# Reviewing a nanobody against a DUF1902 domain-containing protein

The target was a DUF1902 domain-containing protein from Sphingomonadaceae.

Target sequence: MAEWTVRADYDPDSKSWYVFDSDVPGLSTGADSLEELEAKLPGMIVELLALNEHLFDDNSRINGPHSFRLVAHHEAFRAIAA

Starting nanobody, numbered sequentially along the chain: QVQLVESGGGLVQAGGSLRLSCAASGRTFSVGMFGWFRQAQGKEREFVATIYALNGRTYYTNSVKGRFTISRDDATNTVYLQMNSLKPEDTAIYYCAAIDLDSDSGGLTEKAYDYWGQGTQVTVSS

A model of the two together, with the target as the first chain:
């Protein structure tokens, strides 16, 4: 089973999550929530792997069953009122 | 809005090297990926290389792997394509392109890219 990693970060200007790194070649996407992002990823991953299969030396990774891991970065800094 | 301006094209002998530059201006902080494409006379524009703006992971088309290197200088908002061991088959107009962070796209196809430069000619003589 091929496992793909998708790393997302939050953009406070757009108030949305975006992909800043992935081993799925060329993956670029975003969503207003992590739940929404997670829901759209399976279809995008399958489509991009099919479009870019010529970039893989061994097709066994792209032809088998797939899974993905969504890794989200989140930091919150808040002042505590005295 | 992002503006892209390529430079560094020219005539070079086979086996030689050339470095293309792409100066980015405008809302460059909103860019998720930069890429290079090329179009030979009579052919469709094809993917050459792409780089994630934030972490620098790169992808290359197979015909340029090991010979071309895409890189980015954050301080100058400039993207480079170092082309080594050039072949006559590399002769083309080379285009710089960029994708916004929030685009739903794959950075290996030209339809994915929101912004394009004017192109710079690279000619490799045998």
């Amino acid at each position: 089973m091929a496992e793909w990693t998708v790393r997302a970060d939050y953009d406070p200007d757009s108030k949305s999550w975006y992909v800043f790194d992935s081993d799925v070649p060329g993956l670029s996407t975003g969503a207003d929530s992590l739940e929404e992002l997670e829901a759209k990823l399976p279809g995008m991953i399958v489509e991009l792997l099919a479009l870019n299969e010529h970039l893989f030396d061994d097709n066994s990774r792209i032809n088998g069953p797939h899974s993905f891991r969504l890794v989200a970065h989140h930091e919150a800094f808040r002042a505590i009122a005295a | 809005q992002v503006q892209l301006v390529e430079s560094g094209g020219g005539l070079v002998q086979a086996g030689g090297s050339l470095r293309l530059s792409c100066a980015a201006s405008g809302r460059t902080f909103s860019v998720g990926m930069f890429g290079w494409f090329r179009q030979a006379q009579g052919k469709e524009r094809e993917f050459v290389a792409t780089i994630y703006a934030l972490n620098g992971r790169t992808y290359y088309t197979n015909s340029v792997k090991g010979r071309f290197t895409i890189s980015r200088d954050d301080a100058t908002n400039t993207v480079y394509l170092q082309m080594n061991s050039l072949k006559p088959e590399d002769t083309a107009i080379y285009y710089c392109a960029a994708i916004d962070l929030d685009s739903d796209s794959g950075g290996l196809t030209e339809k994915a890219y929101d912004y394009w430069g004017q192109g710079t000619q690279v000619t490799v003589s045998s």

All structures and binding changes described here were computational predictions, not experimental observations.

## Tyr52 to Leu

Changing Tyr52 to Leu in the binder's CDR2 was predicted to disfavor binding. The tyrosine had rested against target Phe20 and Asp21 and hydrogen-bonded to the Leu27 backbone. Leucine offered neither an aromatic ring nor a hydroxyl, and this candidate could not be placed reliably on the target.

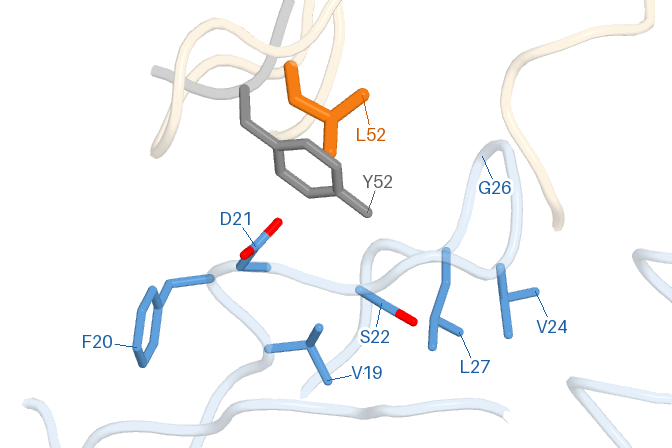
Binder Tyr52 (gray) to Leu (orange), with target residues including Phe20, Asp21 and Leu27 in blue. Here and below, any dashes link polar atoms that lie close in one sampled model; only those that persist from model to model count as bonds in the text.

## Tyr52 to Arg

With Tyr52 changed to Arg, predicted affinity fell below that of the current lead, still the starting design. Arginine could in principle pair with target Asp21, but no dependable binding geometry emerged.

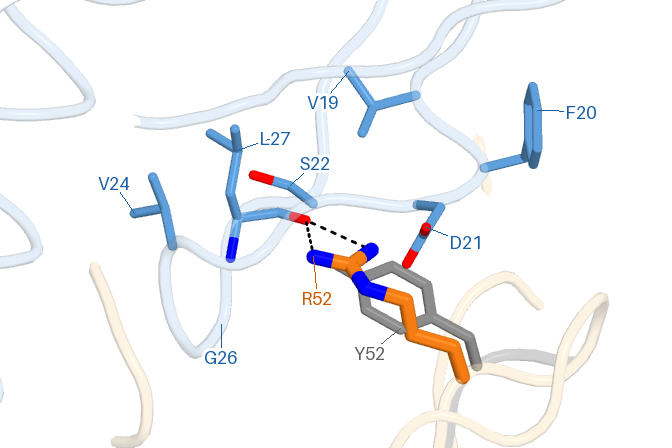
Tyr52 to Arg, near target Phe20, Asp21 and Leu27.

## Tyr52 to Lys

Tyr52 to Lys was a predicted loss for binding. The complex was again uncertain, suggesting that a flexible, positive chain could not replace the ring against target Phe20.

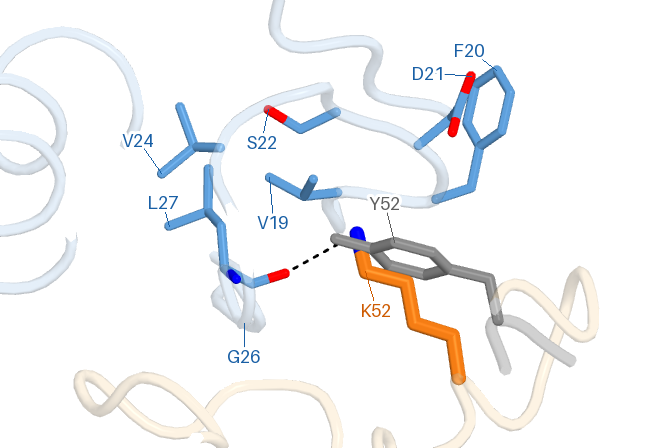
Tyr52 to Lys, near target Phe20, Asp21 and Leu27.

## Leu54 to Arg

Leu54 to Arg in CDR2 strongly favored binding in the model, and this candidate became the current lead. Leucine had lain against Tyr18 and Phe20 in a target strand. Arginine kept the Phe20 contact, hydrogen-bonded to Tyr18 and formed a salt bridge with Asp9. Its long stem and charged tip probably suited this patch of aromatic rings beside an acid.

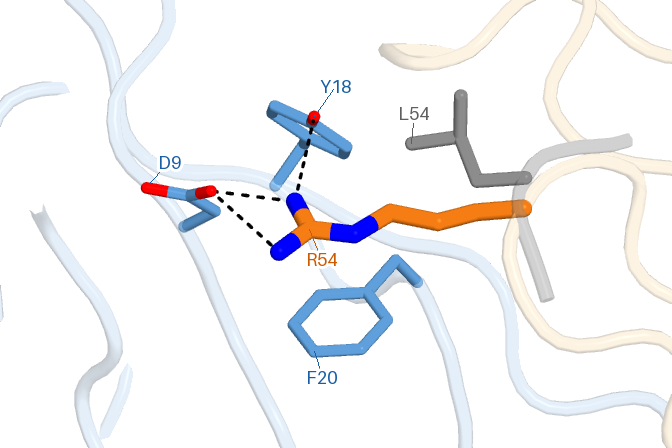
Leu54 to Arg, with target Asp9, Tyr18 and Phe20.

## Tyr52 to Asp

After Tyr52 was changed to Asp, computed affinity dropped far below the new lead's. No trustworthy complex was obtained, though losing the ring and adding a negative charge near target Asp21 were plausible causes.

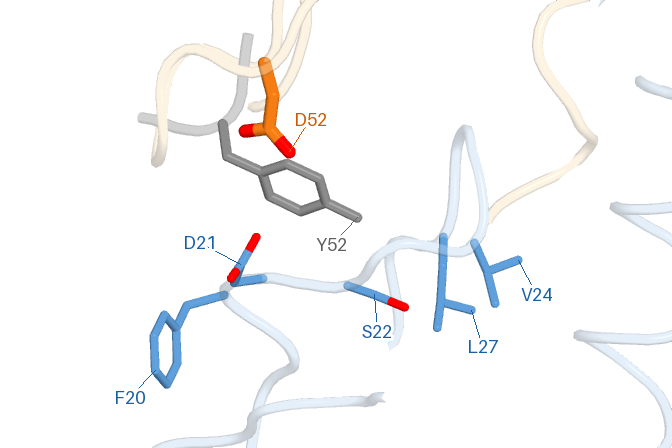
Tyr52 to Asp, near target Phe20, Asp21 and Leu27.

## Tyr52 to Leu

Tyr52 to Leu, now with Arg54 present, was a large predicted loss. The binder's placement was again unresolved, so Arg54 apparently could not make up for the missing tyrosine.

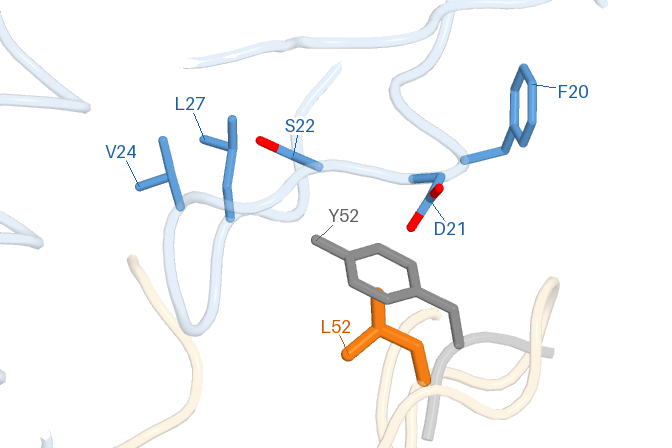
Tyr52 to Leu, beside target Phe20, Asp21 and Leu27.

## Met33 to Tyr

Met33 to Tyr in CDR1 was expected to disfavor binding. Methionine had only grazed target Leu27 and Ser28, whereas tyrosine contacted Gly26 and Ser28 and hydrogen-bonded to the Gly26 backbone. However, binder Tyr52 traded its bond to target Leu27 for one to Val19, and Arg54 lost its packing against Asp9. The bulkier ring may have unsettled CDR2.

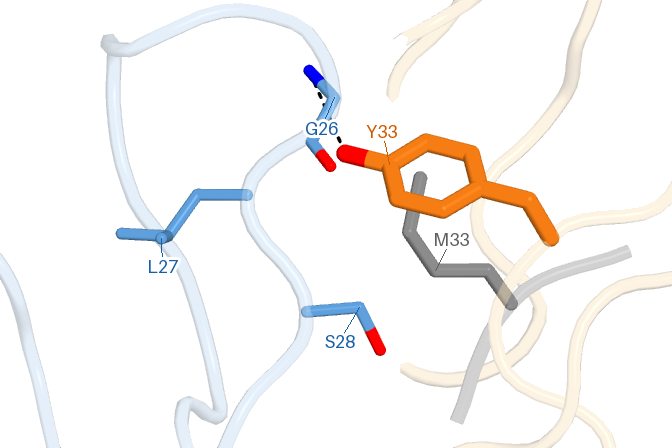
Met33 to Tyr, with target Gly26, Leu27 and Ser28.

## Ser103 to Ala

With Ser103 changed to Ala in CDR3, predicted affinity held about level, and the lead stood. Serine had bonded to target Ser28 through its backbone, while alanine only brushed Ser28 and Thr29. The serine hydroxyl seemed dispensable.

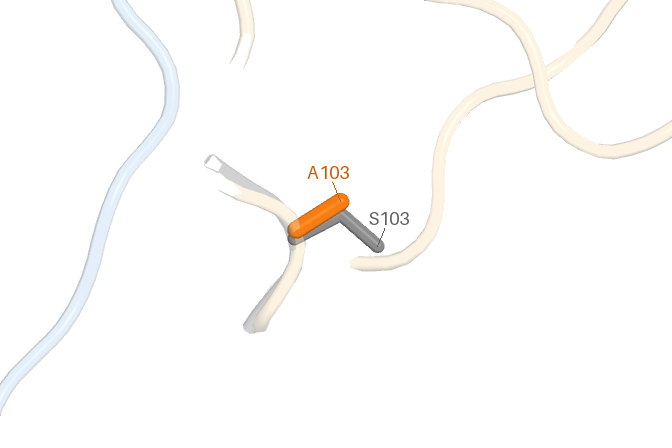
Ser103 to Ala, with no target residue near enough to be drawn.

## Tyr59 to Lys

Tyr59 to Lys in CDR2 was a large loss for modelled binding. Tyrosine had hydrogen-bonded to the backbone of target Ser22 and Asp23 and lain against Asp23 and Pro25. Lysine gave up all of this and touched only Leu55, a hydrophobic helix residue poorly suited to its charge.

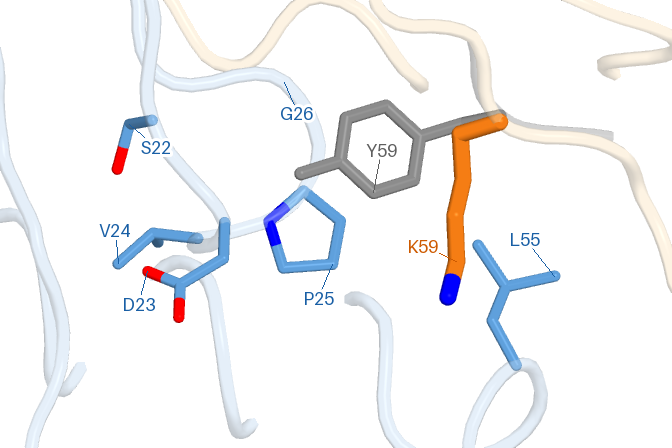
Tyr59 to Lys, with target Ser22, Asp23, Pro25 and Leu55.

## Leu101 to Tyr

Leu101 to Tyr in CDR3 had a roughly neutral predicted influence and was not kept. Tyrosine preserved leucine's contact with target Tyr18 and added packing and a hydrogen bond with Asp11. These contacts did not explain the lack of improvement.

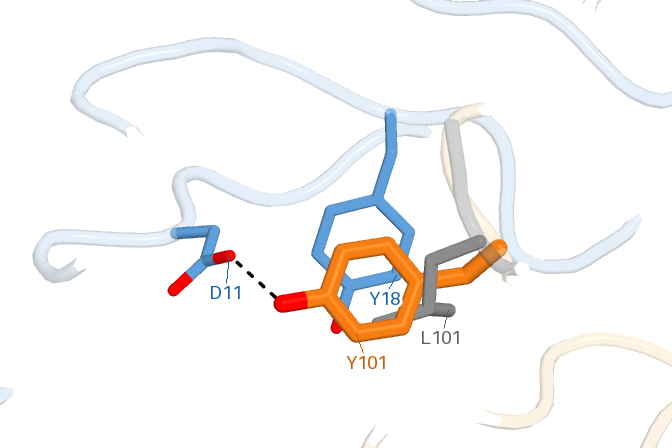
Leu101 to Tyr, with target Asp11 and Tyr18.

## Ser105 to Gly

Ser105 to Gly in CDR3 improved predicted affinity, and this candidate became the current lead. Glycine kept the backbone-to-backbone bond with target Ser28 but gave up serine's packing there and its hydrogen bond to the Gly26 backbone. Binder Gly107 bonded to Gly26 instead.

That exchange had also occurred in the previous three candidates without benefit, so it was not a sufficient explanation. Glycine's small size and flexibility may have let the two backbones fit more comfortably.

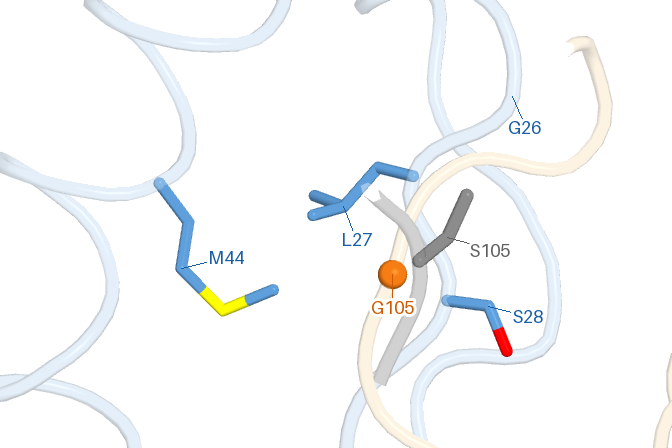
Ser105 to Gly, with target Gly26, Leu27, Ser28 and Met44.

## Leu108 to Phe

Leu108 to Phe in CDR3 was a computed loss for binding. Leucine had nestled between Pro25 in the target's loop and Asn52 and Leu55 in its helical region. Phenylalanine kept those contacts and added Gly26, leaving no obvious cause, although the rigid ring may have fitted less well.

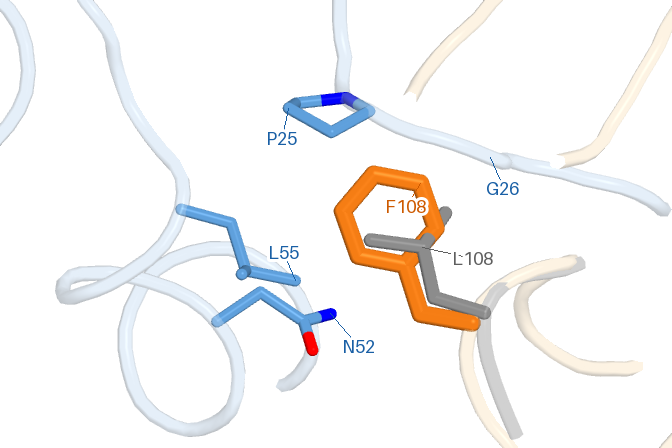
Leu108 to Phe, with target Pro25, Gly26, Asn52 and Leu55.

## Tyr59 to Leu

Tyr59 to Leu disfavored binding in the prediction. Leucine touched target Pro25 and Leu55 but lost the hydrogen bonds to the Ser22 and Asp23 backbone. Hydrophobic contact alone seemed insufficient here.

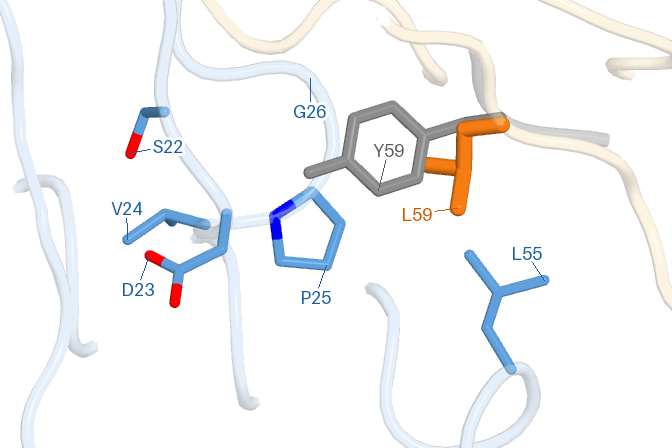
Tyr59 to Leu, with target Ser22, Asp23, Pro25 and Leu55.

## Tyr59 to Gln

With Tyr59 changed to Gln, expected affinity fell below the current lead's. Glutamine retained only the contact with target Pro25 and, although polar, reproduced neither hydrogen bond. Tyrosine's advantage probably lay in a ring that both covered the loop and positioned a hydroxyl.

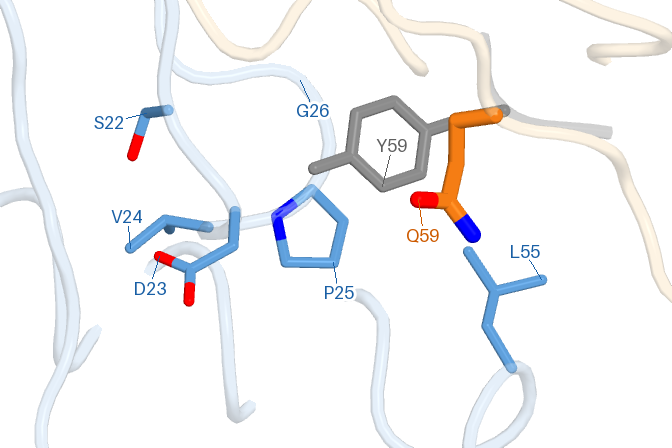
Tyr59 to Gln, with target Ser22, Asp23, Pro25 and Leu55.

## Arg54 to Glu

Arg54 to Glu was a predicted loss. Glutamate still touched target Phe20 and hydrogen-bonded to Tyr18, but the salt bridge with Asp9 gave way to two negative charges close together. This supported charge pairing as part of arginine's benefit.

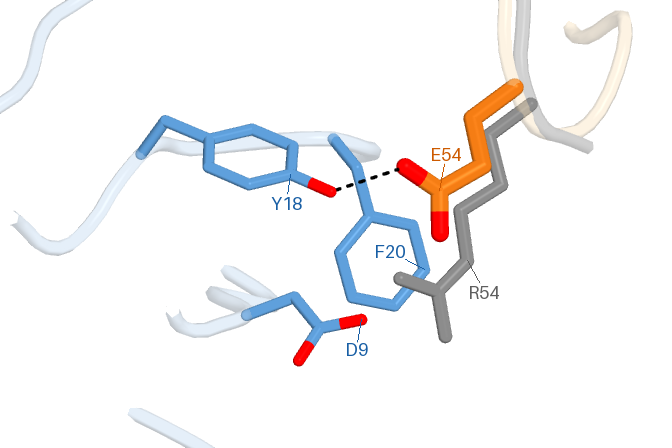
Arg54 to Glu, with target Asp9, Tyr18 and Phe20.

## Leu101 to Lys

Leu101 to Lys was predicted to favor binding, and this candidate became the current lead. Lysine kept the contact with target Tyr18 and extended to Asp11. Binder Phe29 also gained contact with target Asp13, while Arg54 lost its bond to Tyr18.

Tyrosine had reached Asp11 without benefit, so lysine's positive charge near this acidic patch may have made the difference, although no salt bridge was modelled.

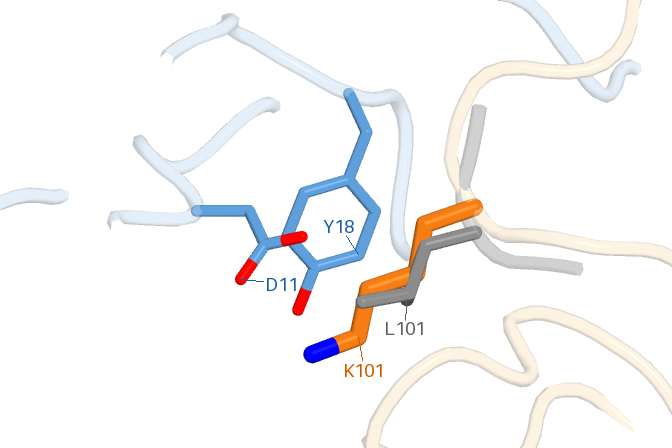
Leu101 to Lys, with target Asp11 and Tyr18.

## Arg57 to Tyr

Changing Arg57 to Tyr in CDR2 diminished computed affinity. Tyrosine still lay against target Ser22 and Asp23, and its backbone bonded to Asp21, but arginine's salt bridge to Asp21 and hydrogen bond to Ser22 disappeared. Binder Asn55 also lost its hold on Asp21. The change probably weakened a shared polar network around that acid.

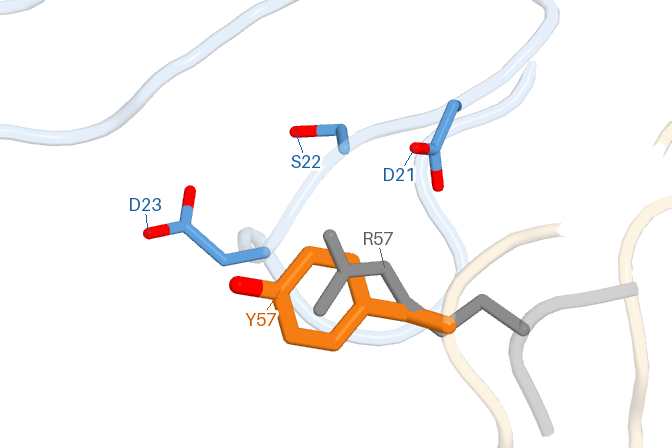
Arg57 to Tyr, with target Asp21, Ser22 and Asp23.

## Asp102 to Asn

Asp102 to Asn in CDR3 was about neutral for predicted binding and was not adopted. Aspartate had skimmed target Ser14, Ser16 and Gly30, while asparagine hydrogen-bonded to both serines. Those bonds may simply have replaced similar ones with water.

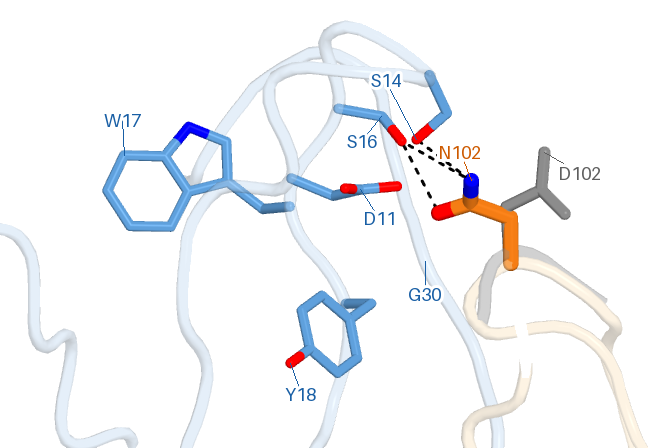
Asp102 to Asn, with target residues including Ser14, Ser16 and Gly30.

## The resulting design

The best design carried Leu54 to Arg, Ser105 to Gly and Leu101 to Lys. It was predicted to bind far better than the starting nanobody, with a confidently modelled interface.

Final sequence: QVQLVESGGGLVQAGGSLRLSCAASGRTFSVGMFGWFRQAQGKEREFVATIYARNGRTYYTNSVKGRFTISRDDATNTVYLQMNSLKPEDTAIYYCAAIDKDSDGGGLTEKAYDYWGQGTQVTVSS

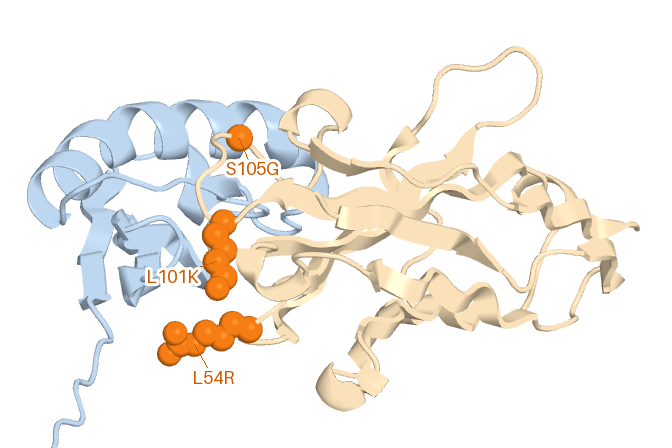
The whole final complex, with the target pale blue, the binder pale orange and the changed side chains as orange spheres.

## What the predictions favored

The predictions favored positive side chains facing the target's acidic strand residues: Arg54 at Asp9, Arg57 at Asp21 and Lys101 near Asp11. Binder Tyr52, against target Phe20 and the Leu27 backbone, and Tyr59, along target Ser22 to Pro25, outperformed every replacement tried, including positive ones.

In CDR3, the models favored Gly105, which with Gly107 paired backbone to backbone with target Ser28 and Gly26, and Leu108 against target Pro25, Asn52 and Leu55. Binder Asn55 at target Asp21 and Asp104 at target Thr29 and Lys40 also contributed contacts but were never varied. Positions 102 and 103 each tolerated a conservative change.

The predictions argued against replacing either CDR2 tyrosine, losing the salt bridge to target Asp21, placing an acid opposite target Asp9, or putting aromatic bulk at binder positions 33 and 108. Additional contacts alone were no assurance of better predicted binding.